Minibinder design against a bacterial DUF2911 domain-containing protein

A phenylalanine on a surface loop is the landmark of this site on the target, a bacterial DUF2911 domain-containing protein. The rest of the site is also mostly loops, mixing tryptophans and other nonpolar residues with arginines and glutamines. Every structure and binding outcome described here comes from prediction, and nothing has been measured.

Target sequence: MQRKAFLTLTLFALAAGAAFGQRPRVSPHETVTAMVGGKKVTIEYGRPYLKGRKAVGGQLVPFGQVWRTGADEATKLTTEADLMIGTLAVPAGSYALFTLPEEKGWTLIVNKTAKQWGAFNYDAAVDLGRTAMKITALSAPVEQFTIEVTGSAITMRWENTEASVPVKLK

Starting binder, 72 residues: MSKARREFVDFIADLMFEAYESKGVKFTDKDKEDIKKEFYNLALKYPEIDYLELVVRMENKMKSIVKELLEQ

Predicted starting complex, target first:
């Protein structure tokens, strides 16, 4: 009885310590940076692999559901400048980037709660706003989810889908 | 299952409880215990799937469980 209780306590202590000290990640986590009009724009995100699975429009990324736009933590934008992202004005700061994938177009969702794991606690009430992304079909599939940021655009690619939105200084 | 995999299952389960409770779903302590057992069994049944796929399967199972709870 006491030995079983002691072992159980030890397991709970280790699990609690892990939960407080780290957020688990199961995909590579990367940062991309670009200069937009001399100001730094940074995107941090998880980069899952297909591994023979259907992603966009399948089980991993169903159409019509808000997506963390990567893996693990929701994709995080940090910008030193006030931006226009598509039609949306985005003040300097940090934000979560969710997307709403749909067959004919994706919606980019800029959310004011910059640090979130997944989309479980996504709350539309704290969206800064939303803007449309243009969809392009890719003939060769992209195995690893990829975000690129340039001085003029944010582009996302996975499987046979590319989604893009223009970016400029406000 | 590894310690890291078990801790991941616990972390995801707790996030899901919080999300559903914020939407008005009520979980007893026994509900949470039973749901975590189901998630452990899922992870043990499919030790070869990665965490991305494990989360998807846990989400699907949670949706089914909540549907049953709300129908009571």
């Amino acid at each position: 009885m006491q030995r079983k209780a002691f072992l159980t306590l030890t397991l709970f202590a280790l699990a609690a310590g892990a939960a407080f000290g780290q957020r688990p990640r199961v995909s590579p986590h990367e940062t991309v940076t670009a200069m937009v009009g001399g100001k730094k724009v940074t995107i941090e995100y998880g980069r899952p692999y297909l591994k023979g699975r259907k992603a966009v429009g399948g089980q991993l990324v169903p159409f019509g559901q808000v997506w963390r736009t990567g893996a693990d933590e929701a994709t995080k934008l940090t910008t030193e400048a006030d931006l226009m992202i598509g039609t949306l004005a985005v003040p300097a700061g940090s934000y979560a980037l969710f997307t709403l994938p749909e067959e004919k177009g994706w919606t980019l969702i800029v959310n004011k709660t910059a640090k979130q794991w997944g989309a479980f606690n996504y709350d539309a009430a704290v969206d800064l706003g939303r803007t449309a992304m243009k969809i392009t079909a890719l003939s060769a599939p992209v195995e690893q989810f990829t975000i690129e940021v340039t001085g003029s655009a944010i582009t996302m690619r996975w499987e046979n889908t590319e989604a893009s939105v223009p970016v400029k200084l406000k | 299952m590894s310690k890291a995999r078990r801790e991941f299952v616990d972390f995801i389960a707790d996030l899901m409880f919080e999300a559903y409770e914020s939407k008005g779903v009520k979980f007893t302590d026994k509900d949470k215990e039973d749901i975590k057992k189901e998630f452990y069994n899922l992870a043990l049944k499919y030790p070869e799937i990665d965490y991305l796929e494990l989360v998807v399967r846990m989400e699907n199972k949670m949706k089914s469980i909540v549907k049953e709870l709300l129908e009571q």

The binder meets the target with its first and third helices. On helix 1, Phe8 and Phe11 lie against target Pro24 and Trp117, while Ile12, Leu15, Met16 and Ala19 gather around the landmark, Phe120. Helix 3 also touches Phe120 and extends across target Val26, Pro48, Gln59 and Leu60. Each step alters the working design, meaning the best design so far.

Step 1 makes the change V55K in helix 3, where the valine rests against target Phe120. The modelled interface deteriorates sharply, and Val55 stays. The variant cannot be placed on the target with confidence, probably because a long, charged side chain is ill suited to a nonpolar spot beside an aromatic ring.

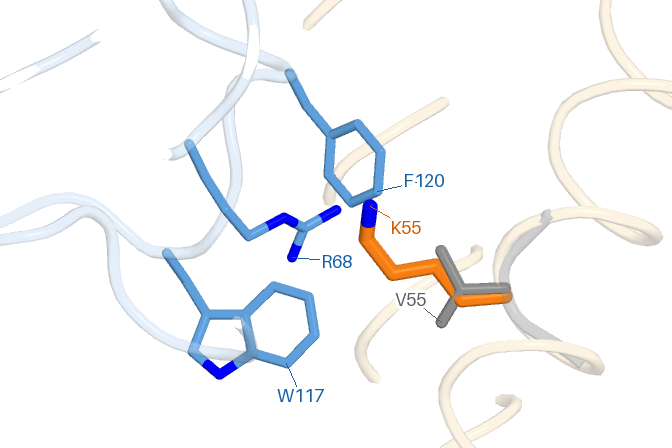
V55K laid onto the earlier pose, with the old side chain in gray, the new one in orange, and target Arg68, Trp117 and Phe120 in blue. Dashes in these pictures mark polar contacts in a single prediction; a bond that most other predictions lack is treated as absent in the text.

In step 2, L52Y replaces a helix 3 leucine that touches target Pro48 and Leu60. Predicted binding is stronger, and this becomes the working design. The binder shifts its pose, and the tyrosine keeps the leucine's partners while reaching target Ala71 and Trp158 and forming a hydrogen bond to Trp67. The larger ring seems to fill a recess that leucine only partly occupies.

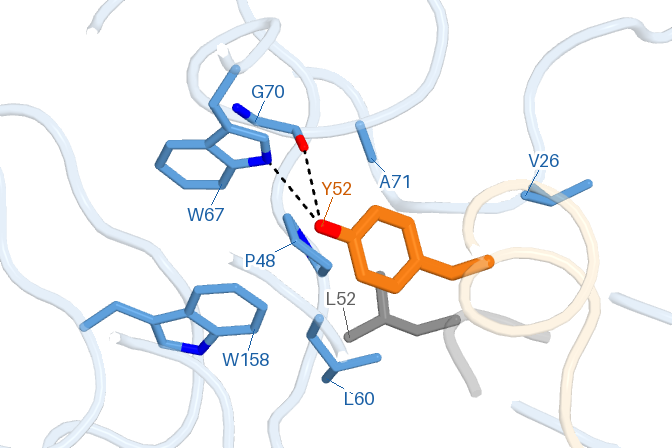
L52Y among target Pro48, Leu60, Trp67, Ala71 and Trp158.

Step 3 pairs E53N with V56W, both in helix 3. Glu53 forms a salt bridge with target Arg53 and lies against Leu60, while Val56 only grazes target Gln59 and Leu60. The result is a far poorer predicted binder and is set aside. No reliable pose emerges. Losing the charge pair could be responsible, as could crowding from the tryptophan, and this step cannot separate the two.

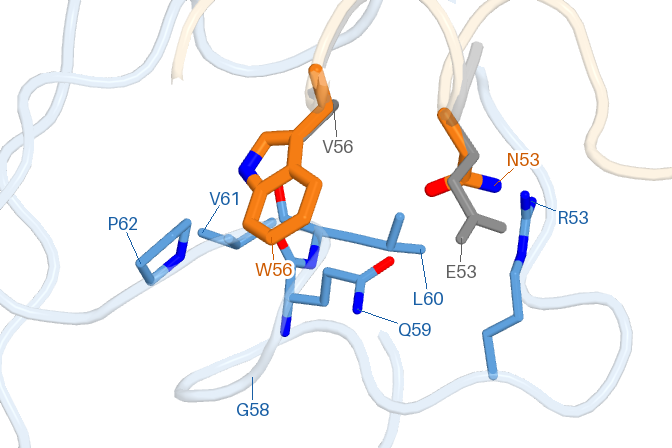
E53N and V56W laid onto the earlier pose, near target Arg53, Gln59 and Leu60.

Step 4 tries E59Y. In the working design, this helix 3 glutamate pairs with target Arg68 and leans on Phe120. Predicted affinity falls steeply, so Glu59 is retained. The variant has no dependable placement. Tyrosine might suit the neighbouring ring, but it cannot supply the negative charge that Arg68 appears to need opposite it.

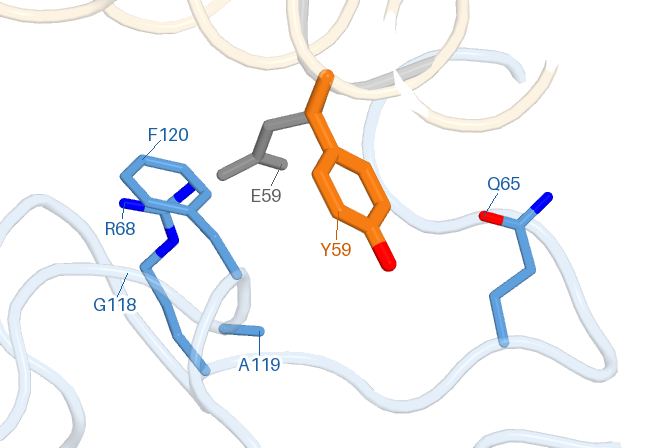
E59Y laid onto the earlier pose, beside target Gln65, Arg68 and Phe120.

Step 5, S22D, alters a helix 1 serine that just brushes target Asn121. Predicted binding is essentially unchanged, and the serine stays. The aspartate finds no lasting partner on the target, which suggests that this position is peripheral.

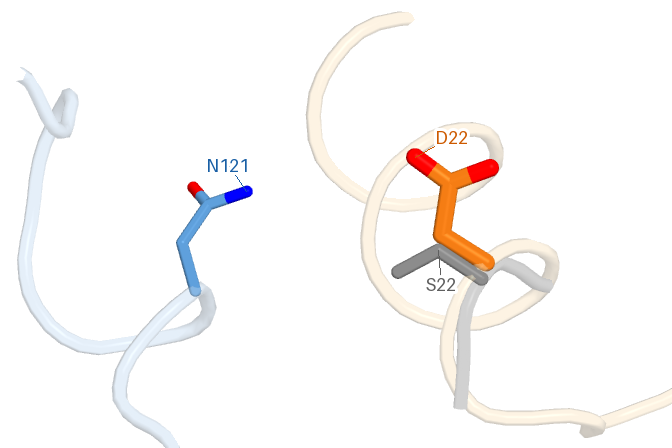
S22D shown with target Asn121.

In step 6, D50L replaces the aspartate in the loop before helix 3, which forms salt bridges with target Lys51 and Arg53. The variant is far inferior by the score and is dropped. Its position on the target becomes uncertain. Leucine can pair with neither basic residue, so the change probably removes an electrostatic anchor.

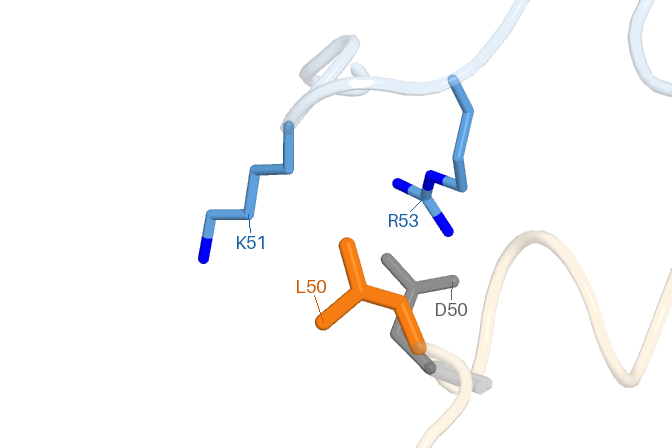
D50L shown with target Lys51 and Arg53.

Step 7 combines I12V and E59Q. Ile12 in helix 1 touches target Trp117, and Glu59 has its salt bridge to Arg68 and its contact with Phe120. Predicted binding is much weaker, and neither change is kept. There is no trustworthy pose to inspect. Glutamine has nearly the shape of glutamate without the charge, which again points toward the salt bridge, although the shorter side chain at position 12 may share the blame.

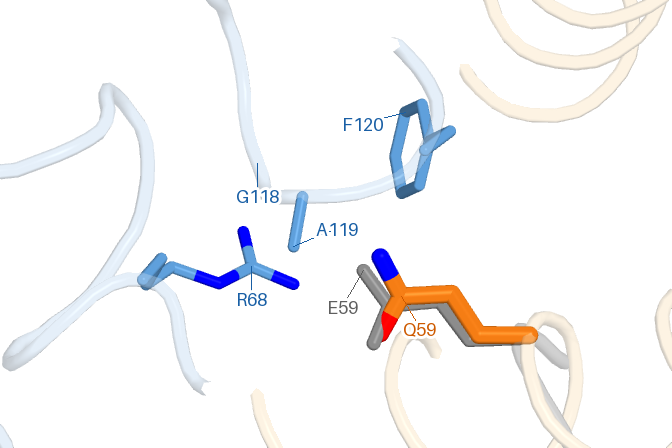
E59Q laid onto the earlier pose, near target Arg68 and Phe120.

Step 8 makes Y52W. The tyrosine contacts target Pro48, Leu60, Ala71 and Trp158 and hydrogen-bonds to Trp67. The modelled interface deteriorates, so Tyr52 remains. Tryptophan keeps the nonpolar partners and adds target Arg53 and Val61, but lacks the hydrogen bond. The pose also moves: binder Val56 settles against Leu60, while Ala19 loses target Asn121 and Arg57 loses its bond to Gln59. The double ring may be too large to enter the recess without displacing the rest of the binder.

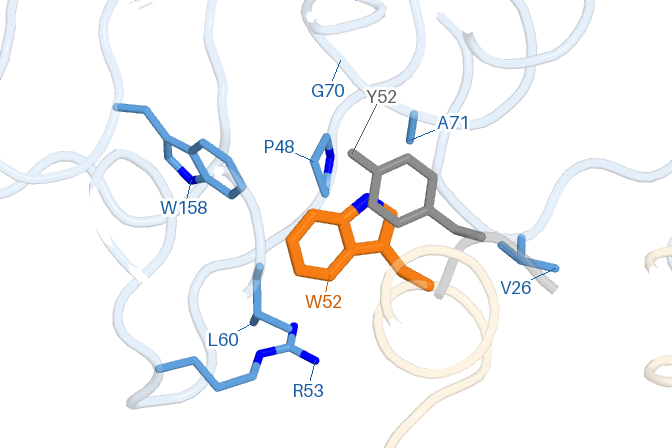
Y52W among target Pro48, Arg53, Leu60, Ala71 and Trp158.

Step 9 brings F8W and A19H into helix 1, where Phe8 touches target Val26 and Ala19 sits against Phe120 and Asn121. This is a poorer predicted binder, and both changes are discarded. Trp8 adds a contact with target Trp117, and His19 hydrogen-bonds to Asn121 and the backbone of Phe120. The pose shifts, however, and binder Lys23 trades its contact with Asn121 and its bonds to the backbone of Phe120 and Tyr122 for a salt bridge with target Asp123. That rearrangement may cost more than the new contacts return, though it cannot be assigned to either change alone.

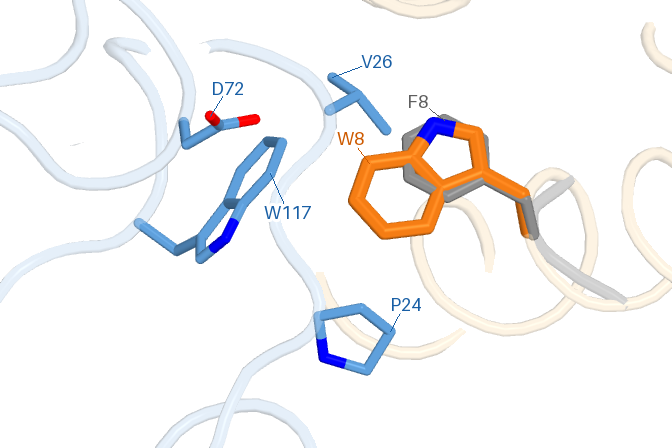
F8W with the old binder laid onto the new pose, near target Pro24, Val26 and Trp117.

In step 10, K63S shortens a helix 3 lysine that hydrogen-bonds to target Gln65. Predicted affinity holds about level, and the working design is left as it is. The serine makes no consistent contact, and the bond from binder Arg57 to target Gln59 also disappears. Neither hydrogen bond seems to contribute much, as is common for polar contacts that compete with water.

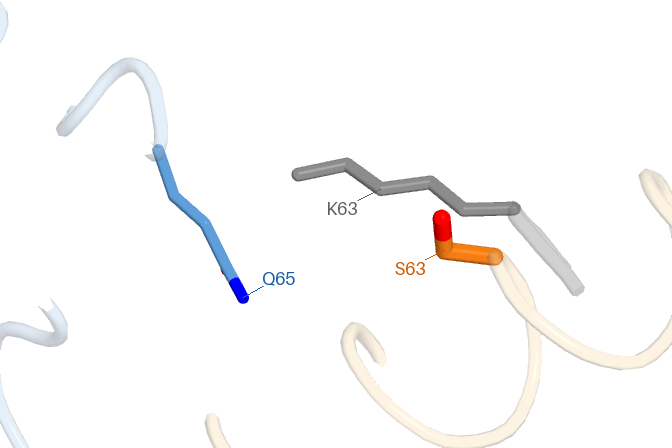
K63S shown with target Gln65.

Step 11 makes F11W and I12Y in helix 1, where Phe11 lies on target Pro24 and Ile12 on Trp117. The modelled interface improves, and both changes enter the working design. Trp11 covers target Arg23 as well as Pro24, and Tyr12 touches both Trp117 and Phe120, with a hydrogen bond to Trp117. Binder Leu15 exchanges Trp117 for Arg23, Val56 gains Leu60, and Ala19 loses Asn121. Broader aromatic packing is a plausible cause, with the credit belonging to the pair. Tyr52 also loses its bond to target Trp67, suggesting that the fit of its ring matters more than that bond.

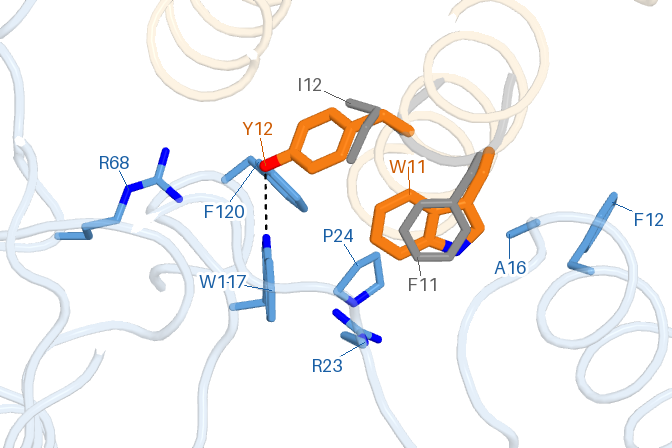
F11W and I12Y with the old binder laid onto the new pose, near target Arg23, Pro24, Trp117 and Phe120.

Step 12 joins D14V to E59M. Asp14 in helix 1 has no regular target partner at this stage, while Glu59 still engages Arg68 and Phe120. Predicted affinity falls a long way, and the pair is rejected. The prediction settles on no convincing complex. Methionine could preserve packing but not the salt bridge, a loss shared by every replacement of Glu59. D14V may add to the damage, since valine is not favored in helices.

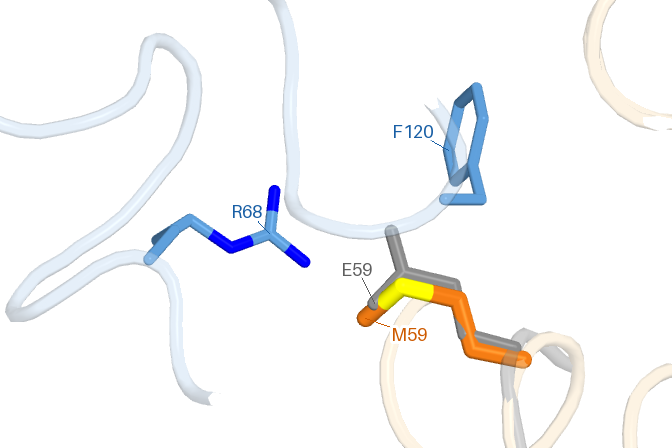
E59M laid onto the earlier pose, beside target Arg68 and Phe120.

In step 13, N60Q lengthens a helix 3 asparagine that hydrogen-bonds to the backbone of target Gln59. The variant is superior by the score and takes over as the working design. Gln60 keeps the backbone bond and also bonds to the side chain of Gln59. Binder Arg57 bonds to Gln59 too, while Lys63 lets go of target Gln65. The extra methylene group probably gives the amide the reach to engage this loop more fully.

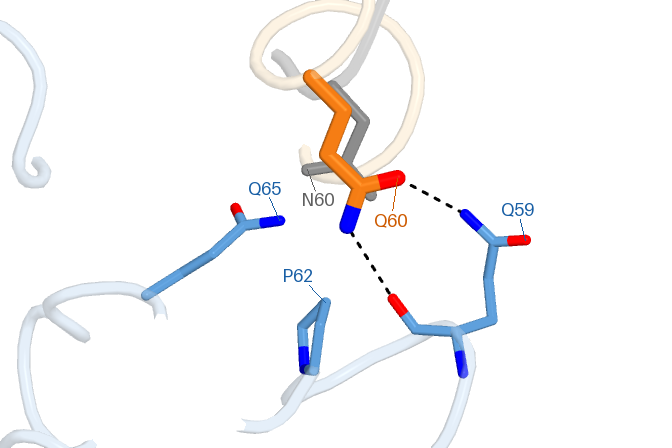
N60Q near target Gln59, Pro62 and Gln65.

Step 14 introduces E18P at a helix 1 position with no persistent target contact. The variant is a much poorer predicted binder, and Glu18 stays. Proline has no such contact either, so contacts do not explain the result. Because it lacks a backbone amide hydrogen, it probably disrupts the helix that presents side chains to target Trp117 and Phe120.

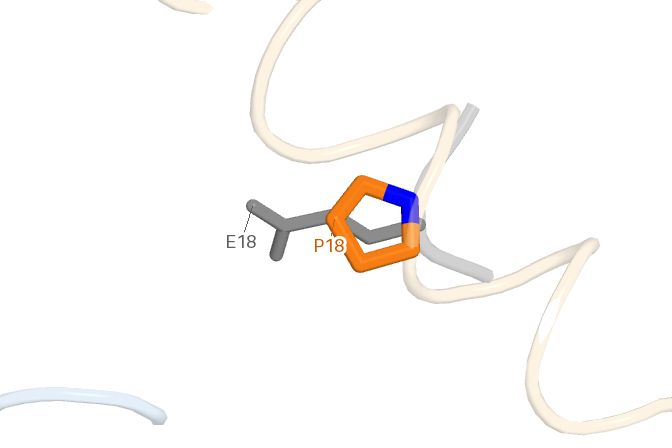
E18P, with no target residue near enough to draw.

Step 15 tries S22K, at the serine that lightly touches target Asn121. The modelled interface is about as good as before, and the change is not carried forward. Lys22 has no stable partner, although binder Lys23 gains a bond to the backbone of target Tyr122. Position 22 seems indifferent to either charge.

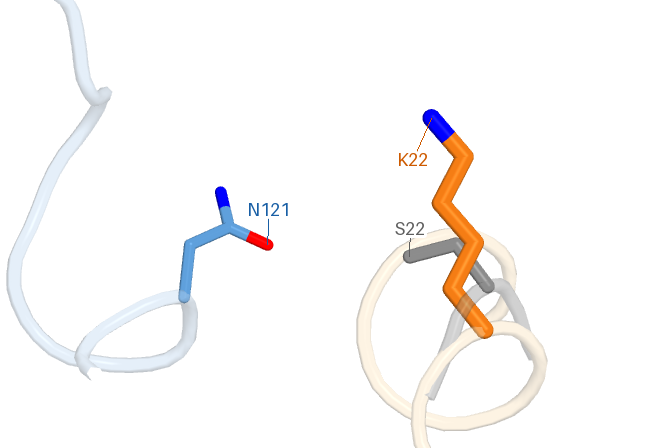
S22K shown with target Asn121.

Step 16 combines A4E in helix 1 with K61L in helix 3, where neither original residue keeps contact with the target. Predicted binding hardly moves, and the working design stands. The new side chains likewise stay clear of the target, which probably explains the tolerance. Binder Leu15 loses its contact with target Arg23 at no evident cost.

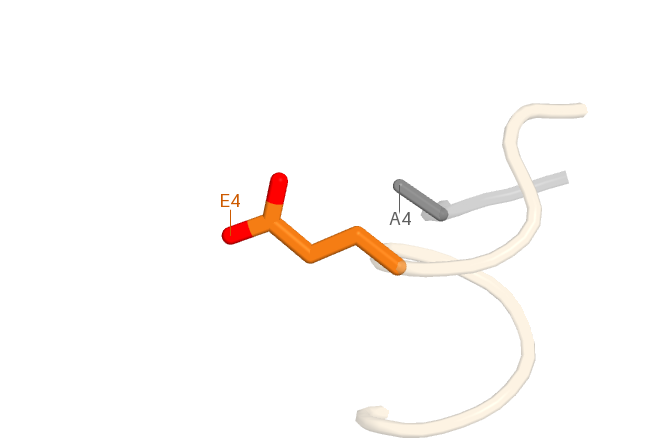
A4E, with no target residue close enough to appear.

The best design overall is the one from step 13, carrying F11W, I12Y, L52Y and N60Q. It is a far better predicted binder than the starting design, and its interface is modelled with confidence.

Final binder: MSKARREFVDWYADLMFEAYESKGVKFTDKDKEDIKKEFYNLALKYPEIDYYELVVRMEQKMKSIVKELLEQ

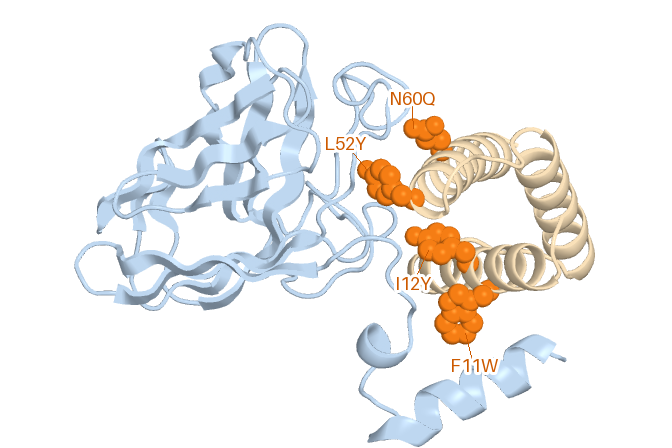
The final complex, with the target in pale blue, the binder in pale orange and the side chains that differ from the start as orange spheres.

For this target, the predictions favor aromatic side chains of suitable size on the nonpolar patches. At binder position 52, tyrosine suits the recess formed by target Pro48, Leu60, Ala71 and Trp158 better than leucine or tryptophan does. On helix 1, Trp11 and Tyr12 are favored together, covering target Arg23, Pro24, Trp117 and Phe120. The best model further surrounds Phe120 with binder Leu15, Met16, Ala19 and Tyr20, and bonds to its backbone through Lys23.

The predictions also favor acidic residues opposite the target's basic ones: binder Asp50 against Lys51 and Arg53, Glu59 against Arg68 and, less certainly, Glu53 against Arg53. At position 60, glutamine is preferred to asparagine for bonding to target Gln59. The changes to avoid are removing those acids, putting lysine at position 55 and placing proline within helix 1. Added bulk at positions 8, 19 and 56 is suspect, though tested only in paired changes. Positions 4, 22, 61 and 63 accept the substitutions tried with little effect on predicted binding.